# Nanobody substitutions against a Sulfobacillus AP2-like integrase domain

A tyrosine on a strand, in a site rich in arginine and lysine, marked the surface studied on the AP2-like integrase N-terminal domain-containing protein from Sulfobacillus. All structures and effects described here were predicted by a model, not measured, and real binding may differ.

Target sequence: MSKRPKDPYAVEPRKLDSGRWKGRVVRYDPDTGKRREMTQTFDTKKDAKNWAEKEAAQYREDPQRTPLAKKR

Starting nanobody: EVQLVESGGGLVQPGGSLTLSCAASGSVSNIPWMAWYRQAPGKKRELVAGISSSGGTDYMDSVKGRFTISRDNAKNSVYLQMNSLRAEDTAVYYCTAEQRLRAGGFSREYWGQGTLVTVSS

Predicted complex (target, then binder):
């Protein structure tokens, strides 16, 4: 796999059966290059989209970042 | 806009093999990721396998060594070779694609209609 991580990107939120929205962001593990999808659930599509775009930007600036809610 | 059309589903005995195919059509550029999901009755939809435009793959643990995902970028198509099929592989299989609308930005996700795979004695 790649030794340098590819750029992260946000994906269109997915509507859940509950009517809530899954925000989705793709990142690549800086050590292994493996594709990982990170998600979080929101009441609105707008919030899910904003979260995913913000997360993608943060991973782009700091690929070694570990989200506070989940340890690597 | 991207349309995805799956084919290759059917009825097969345990231990058998199937090849699923999915062709993308429409505005088919800049598709960094294609994948297969499946959903059995009463269960959550789960990622089966995915493949990037550069050939990197990912598989769920229960299918490793039995399923092989491959991709033909020139045809904008993705394939899933399923060997050593088991009853628990019975599900509707969905093709997905992620298309980047612009560099460094937002991607759209497309889904096919699904193709049924039934593994039964």
């Amino acid at each position: 796999m790649s030794k340098r991580p590819k750029d992260p990107y946000a994906v269109e939120p997915r509507k859940l059966d509950s009517g809530r929205w899954k925000g989705r962001v793709v990142r690549y593990d800086p050590d292994t290059g493996k594709r990982r999808e990170m998600t979080q659930t929101f009441d609105t599509k707008k919030d899910a989209k904003n979260w995913a775009e913000k997360e993608a930007a943060q991973y782009r600036e700091d690929p070694q970042r570990t989200p506070l809610a989940k340890k690597r | 806009e991207v349309q995805l059309v799956e084919s290759g589903g059917g009825l097969v005995q345990p231990g058998g093999s199937l090849t699923l195919s999915c062709a993308a059509s429409g505005s088919v550029s800049n598709i960094p990721w294609m994948a297969w999901y499946r959903q059995a009755p009463g269960k959550k939809r789960e990622l089966v396998a995915g493949i990037s435009s550069s050939g990197g793959t990912d598989y769920m643990d229960s299918v490793k060594g039995r399923f092989t995902i491959s991709r033909d970028n020139a045809k904008n198509s993705v394939y899933l070779q399923m060997n050593s099929l088991r009853a628990e592989d019975t599900a509707v299989y969905y093709c997905t694609a992620e298309q980047r609308l612009r560099a460094g930005g937002f991607s759209r996700e497309y889904w096919g209609q699904g193709t049924l795979v039934t593994v039964s004695s």

Numbering runs sequentially along each chain and follows no antibody scheme. In the starting model, that tyrosine, target Y9, met the binder's CDR1 and CDR3 loops, while CDR2 reached target K6 and K34. Every substitution was made in the binder, and each step was compared with the baseline, the best design up to that point.

Step 1. P32→E, D58→G and G105→D altered all three loops. P32 had rested against target Y9, D58 had formed a salt bridge with target K34, and G105 had grazed target Y9 and A10. The combination was computed to be unfavorable. The variant could not be placed reliably on the target. Losing the salt bridge may have contributed, but the substitutions were not tested separately.

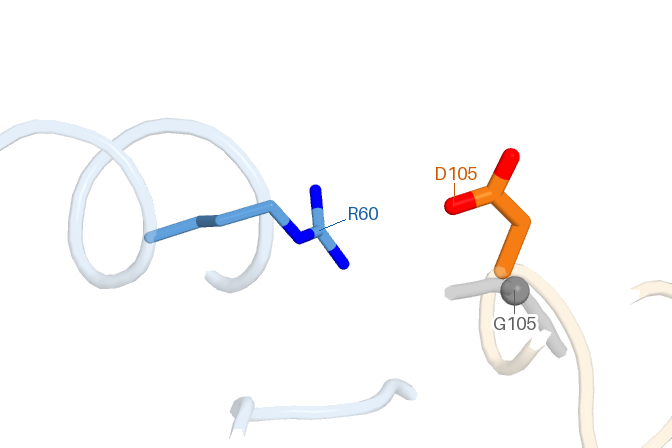
G105→D near target R60, with the variant laid onto the baseline pose, the old side chain in gray, the new one in orange and the target in blue. The close-ups each come from a single predicted structure, whose polar contacts are dashed; the description keeps to bonds found in a majority of the models.

Step 2. P32→Y in CDR1 and G105→A in CDR3 enlarged two residues beside target Y9, of which only the proline had been in firm contact. The pair was computed to be unfavorable, and no dependable binding mode emerged. Proline restricts a backbone and glycine frees it, so either replacement could have reshaped its loop.

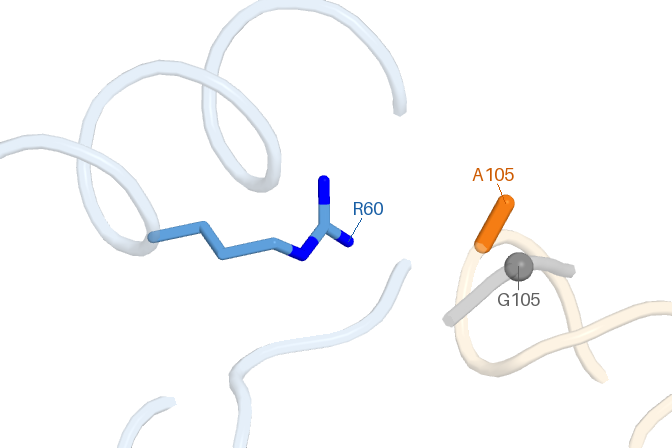
G105→A, shown with target R60.

Step 3. W33→Q replaced the CDR1 tryptophan that had lain against target R35. On its own, this was computed to be unfavorable, and the binder's position became uncertain. A flat aromatic ring makes a good partner for an arginine side chain, and glutamine probably could not supply an equivalent surface.

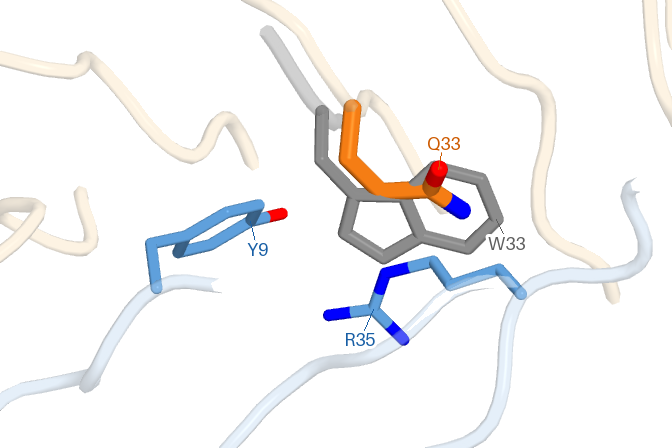
W33→Q beside target Y9 and R35.

Step 4. G56→N changed a CDR2 residue with no persistent contact, while E109→L removed the CDR3 carboxylate that had paired with target R14 and R24. The computed effect was unfavorable. The complex was too poorly defined to show new contacts, but leucine's inability to form those salt bridges was the likelier cause.

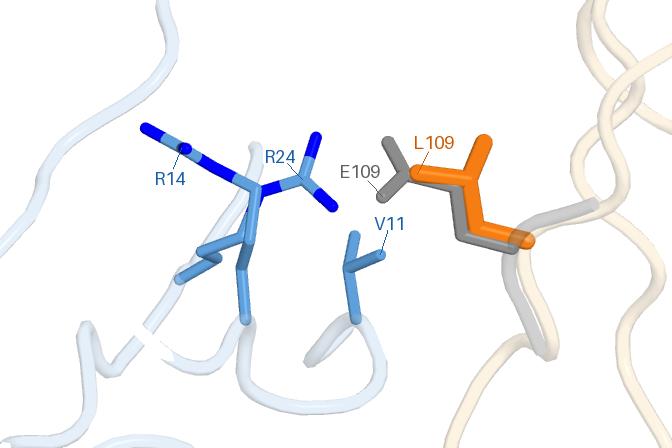
E109→L with target V11, R14 and R24.

Step 5. P32→A trimmed the residue against target Y9, and F106→P removed a CDR3 ring that had touched target A10, V11 and K49. Together they were computed to be unfavorable, leaving no trustworthy model of the complex. Besides offering less surface, a proline at 106 may have disturbed the backbone pairing between neighboring binder S107 and the target strand.

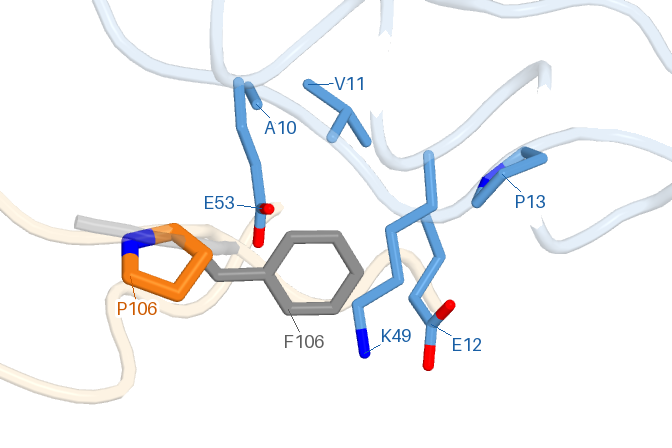
F106→P overlaid on the baseline pose, among target A10, V11, E12, P13, K49 and E53.

Step 6. P32→Y and W33→Q, at the contacts with target Y9 and R35, were joined by E98→K in CDR3. E98 had hydrogen-bonded to target Y9 and formed salt bridges with target R24 and R35, although it also lay near target E37. This set was computed to be unfavorable, and its placement was unresolved. Lysine would be expected to repel the arginines, but W33→Q had already been costly alone.

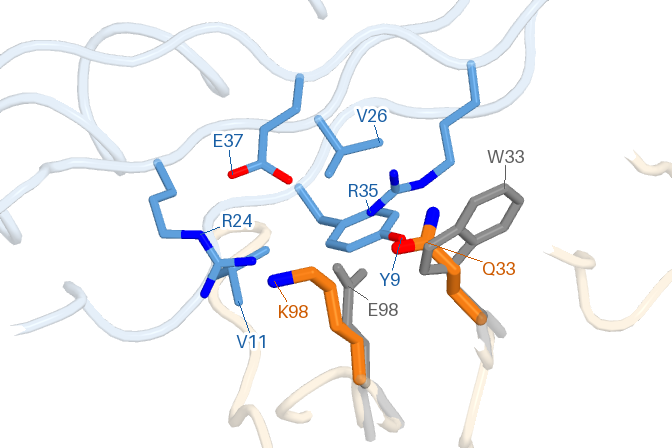
E98→K and W33→Q laid onto the baseline pose, near target Y9, R24, R35 and E37.

Step 7. G104→E and S107→I both fell in CDR3. G104 had made no lasting contact, whereas S107 had sat against target Y9 and V11, its backbone hydrogen-bonded to those of target A10 and E12. The outcome was computed to be unfavorable, with no reliable binding geometry. Branched isoleucine might have crowded the paired strands, or the loop might have needed glycine's flexibility.

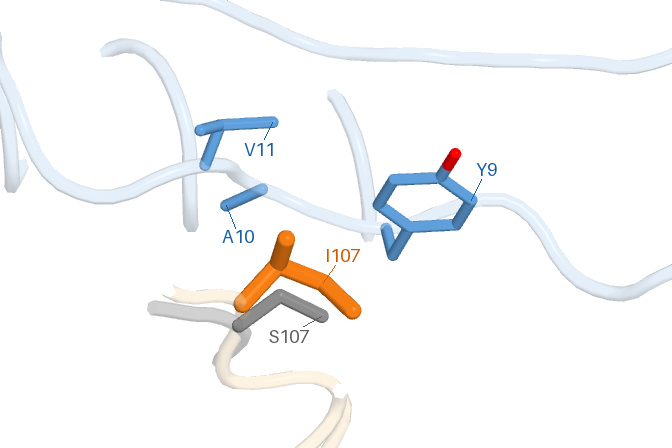
S107→I next to target Y9, A10 and V11.

Step 8. S52→Q, S54→Y and G56→K placed larger side chains across CDR2. S52 had brushed target K6, S54 had hydrogen-bonded to it, and G56 had no regular partner. The remodelled loop was computed to be unfavorable. Without a well-defined complex, the cause stayed open, though an added lysine seemed a poor match for this basic region.

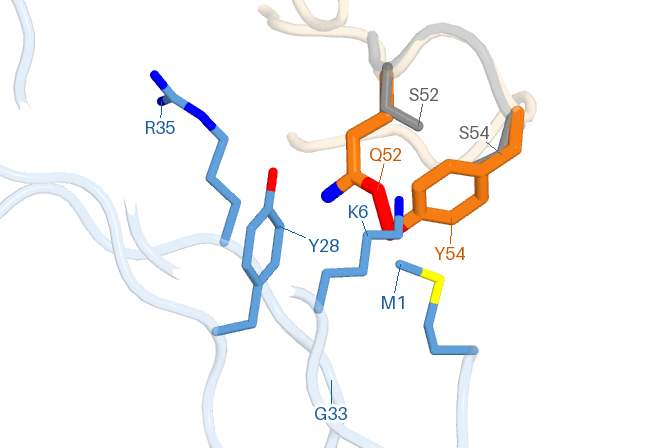
S52→Q and S54→Y superposed on the baseline pose, with target K6, Y28, G33 and R35.

Step 9. E109→W exchanged the glutamate bridging target R14 and R24 for a bulky, neutral ring. This single substitution was computed to be unfavorable, and the binder lost its defined position. Tryptophan can stack with arginine, but this result, consistent with step 4, suggested that these arginines were better served by a negative charge.

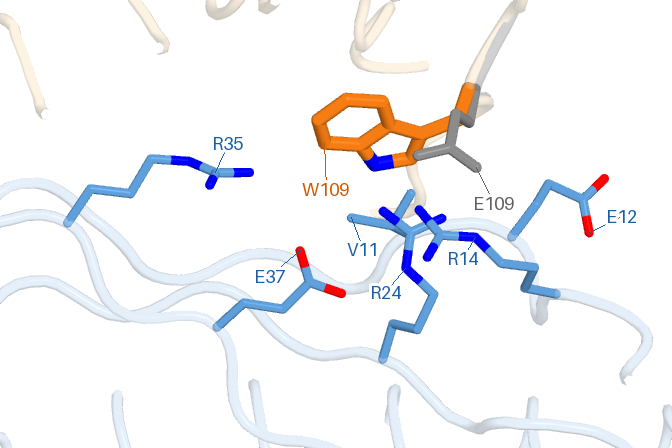
E109→W laid onto the baseline pose, with target residues including V11, E12, R14 and R24.

Step 10. W33→Y and F106→Y swapped one aromatic residue for another, and S107→I accompanied them. On the target, W33 had contacted R35, F106 had met A10, V11 and K49, and S107 had run alongside the strand from Y9 to E12. The three were computed to be unfavorable, and no credible arrangement was found. Isoleucine, shared with step 7, was a plausible but unproven cause.

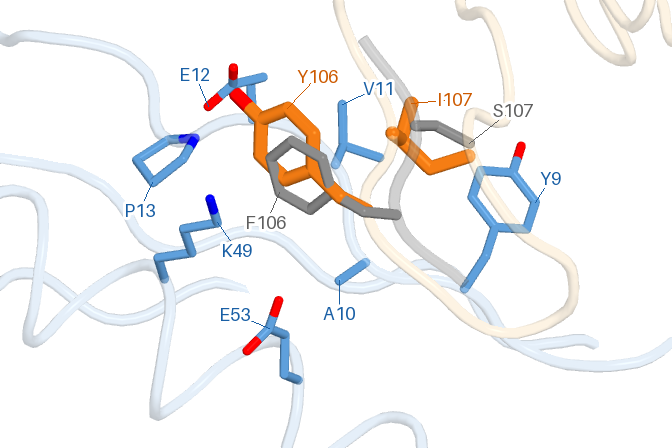
F106→Y and S107→I overlaid on the baseline pose, beside target Y9 to P13, K49 and E53.

Step 11. W33→Y, at the contact with target R35, was paired with S54→W, which removed the hydrogen bond to target K6. The pair was computed to be favorable and became the baseline. Y33 still lay against target R35, while W54 spread over target K3, R4, P5 and Y28 and hydrogen-bonded to the backbone of target G33. Binder E109 also gained a backbone hydrogen bond to target E12, and binder E98 no longer sat close to target E37. The large ring at 54 probably covered surface that serine could not reach, although its contribution was not isolated.

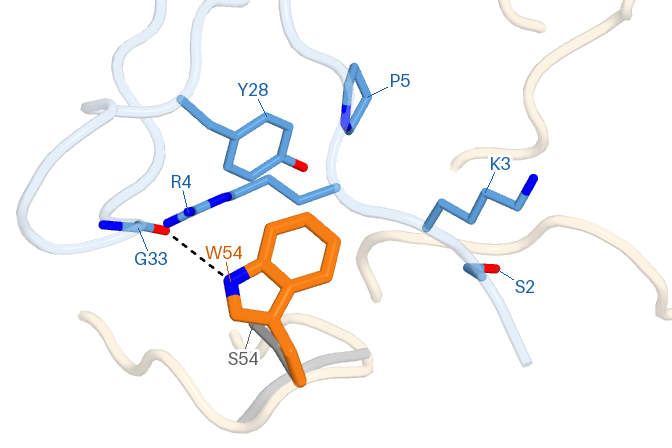
S54→W among target K3, R4, P5, Y28 and G33, with the earlier binder laid onto the new pose.

Step 12. Y33→W restored tryptophan opposite target R35, alongside G105→V and F106→Y. G105 had only skimmed target Y9 and A10, and F106 had rested on target A10, V11, E12 and K49. The result was computed to be strongly favorable, and all three were carried forward. V105 formed a backbone hydrogen bond with target A10 and pressed against E53, A56 and R60 of the target helix. Y106 met target E12, K49 and E53, and W33 reached target Y28 as well as R35. Elsewhere, binder P32 regained target Y9, and binder E98 regained its salt bridge to target R24 while again nearing E37. Binder W54 lost target K3, and binder S107 lost target V11. Longer strand pairing and better coverage of the helix plausibly explained the gain, but no single substitution could be credited.

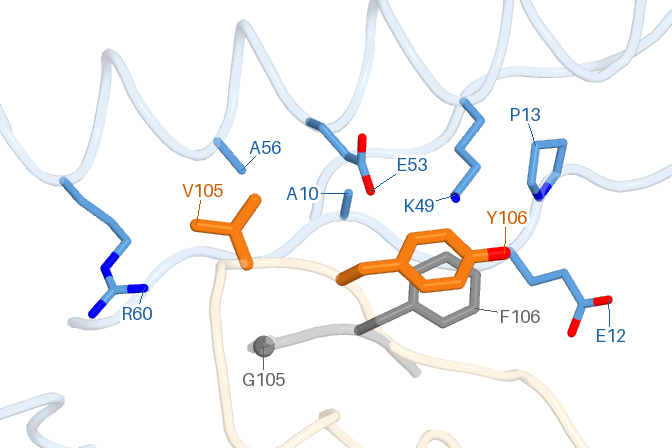
F106→Y and G105→V with target A10, E12, K49, E53, A56 and R60.

Step 13. N30→Y changed a CDR1 residue without a stable contact. E98→W replaced the glutamate that had touched target Y9 and V11, hydrogen-bonded to that tyrosine and paired with target R24 and R35. The computed effect was strongly unfavorable, and the model no longer settled on a complex. Putting a bulky ring into that polar network was the more probable cause.

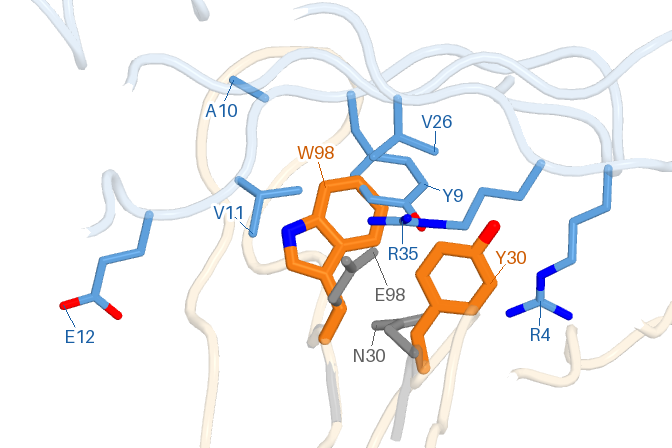
E98→W and N30→Y superposed on the baseline pose, near target R4, Y9, V11, V26 and R35.

Step 14. S107→G removed the small side chain that had leaned on target Y9. This was computed to be unfavorable. G107 kept the backbone hydrogen bonds to target A10 and E12, but the tyrosine contact disappeared, and binder V105 lost touch with target E53 and A56. Serine may have steadied this stretch of CDR3 in a way that flexible glycine could not.

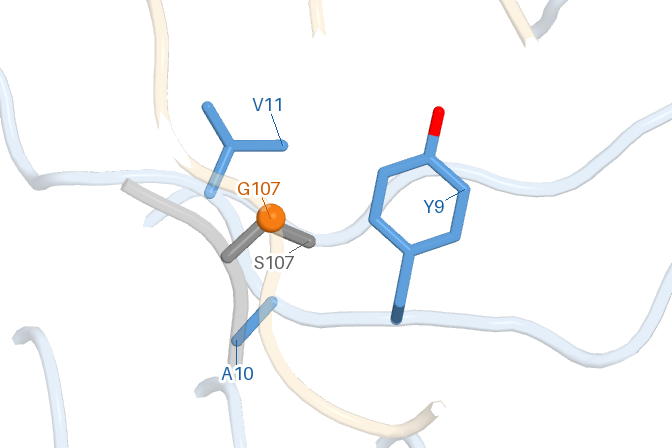
S107→G beside target Y9, A10 and V11.

Step 15. W54→Y, Y106→D and E109→R were made together. W54 had covered target R4, P5 and Y28, Y106 had touched target E12, K49 and E53, and E109 had bridged target R14 and R24. The variant was computed to be highly unfavorable and could not be positioned with confidence. Repulsion was a reasonable explanation, since D106 would face target glutamates and R109 would face target arginines.

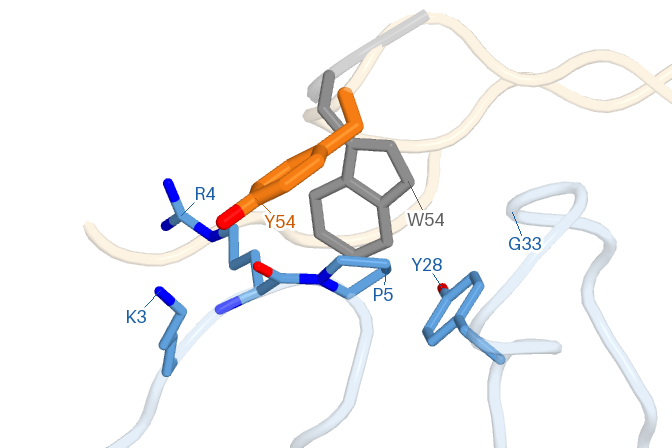
W54→Y laid onto the baseline pose, with target K3, R4, P5, Y28 and G33.

Step 16. P32→I and W33→Y were combined with R100→S in CDR3. P32 had contacted target Y9, and W33 target Y28 and R35. R100 had formed a salt bridge with target D7 and touched target Y9, close to the like charge of target R60. The set was computed to be roughly neutral, so the baseline stayed. I32 retained target Y9 and Y33 retained target R35, while S100 made no consistent contact. Binder R102 gained a salt bridge to target E53, which binder V105 and Y106 no longer touched, and V105 also lost target A56. Gains and losses may have cancelled.

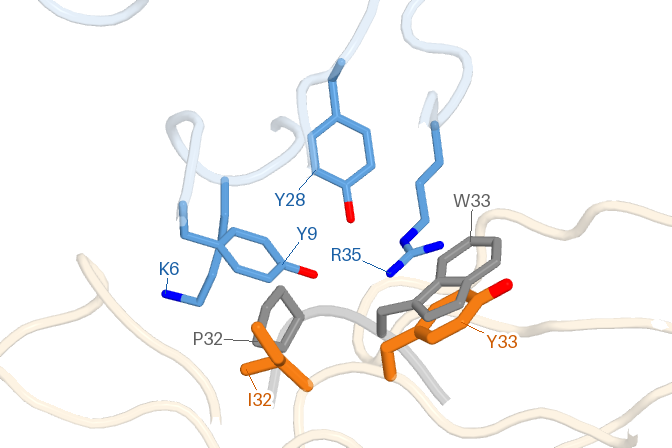
P32→I and W33→Y with target K6, Y9, Y28 and R35.

Step 17. W33→M put a flexible chain in place of the ring lying against target Y28 and R35. The substitution was computed to be strongly unfavorable. M33 still touched target R35 but not Y28, and binder V105 lost target R60. Tyrosine had also lacked the target Y28 contact in step 16 without a net penalty, so the missing aromatic face against the arginine seemed the better explanation.

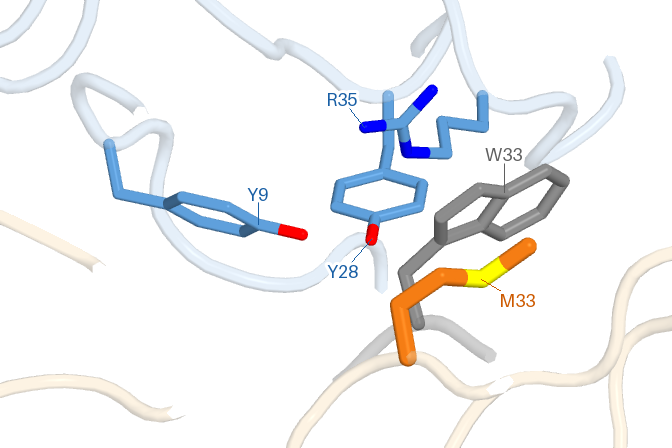
W33→M near target Y9, Y28 and R35.

Step 18. W54→F reduced the size of the CDR2 ring that had covered target R4, P5 and Y28. It was computed to be favorable and was retained. F54 kept target P5 and Y28 and contacted target K6 and G33 in place of R4, while binder R100 gained a hydrogen bond to the backbone of target R4. The smaller ring may have fitted more neatly between the target's N-terminal loop and its strands.

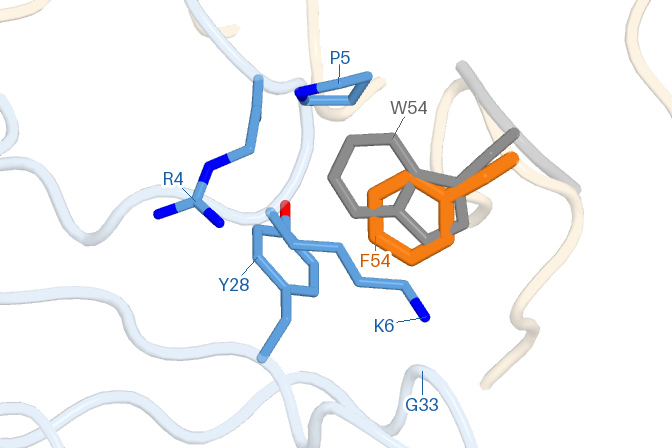
W54→F among target R4, P5, K6, Y28 and G33.

The design from step 18 was the best overall. It differed from the start by S54→F, G105→V and F106→Y, was computed to be far more favorable, and had a confidently predicted interface.

Final nanobody: EVQLVESGGGLVQPGGSLTLSCAASGSVSNIPWMAWYRQAPGKKRELVAGISSFGGTDYMDSVKGRFTISRDNAKNSVYLQMNSLRAEDTAVYYCTAEQRLRAGVYSREYWGQGTLVTVSS

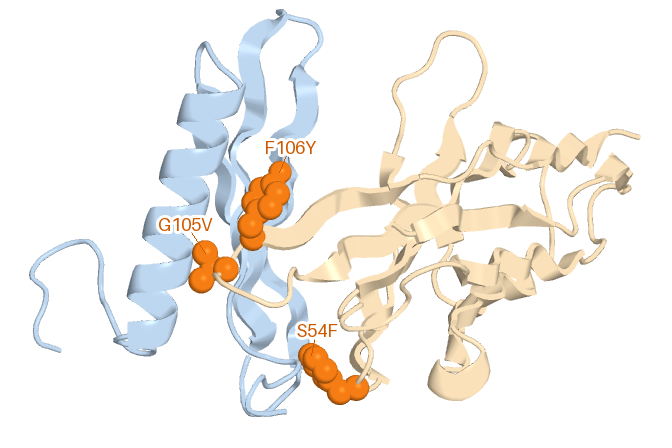
The whole final complex, with the target in pale blue, the binder in pale orange and the side chains that differ from the start as orange spheres.

The predictions favored a binder whose CDR3 paired backbone to backbone with target A10 and E12. In that segment, serine at 107 rested against target Y9, while valine at 105 and tyrosine at 106, introduced together, covered the target helix between K49 and R60. They also favored acidic side chains opposite the target's basic strands, with binder E98 facing target R24 and R35, binder E109 facing target R14 and R24, and binder D58 facing target K34, though only E109 was varied alone. Aromatic residues completed the interface: tryptophan, or possibly tyrosine, at binder position 33 against target R35, and phenylalanine ahead of tryptophan at 54 against target P5 and Y28.

Single substitutions argued against glutamine or methionine at binder position 33, glycine at 107 and tryptophan at 109. With less certainty, because other substitutions accompanied them, the predictions also disfavored replacing the glutamate at 98, proline or aspartate at 106, isoleucine at 107, and positive charge directed at the target's arginines.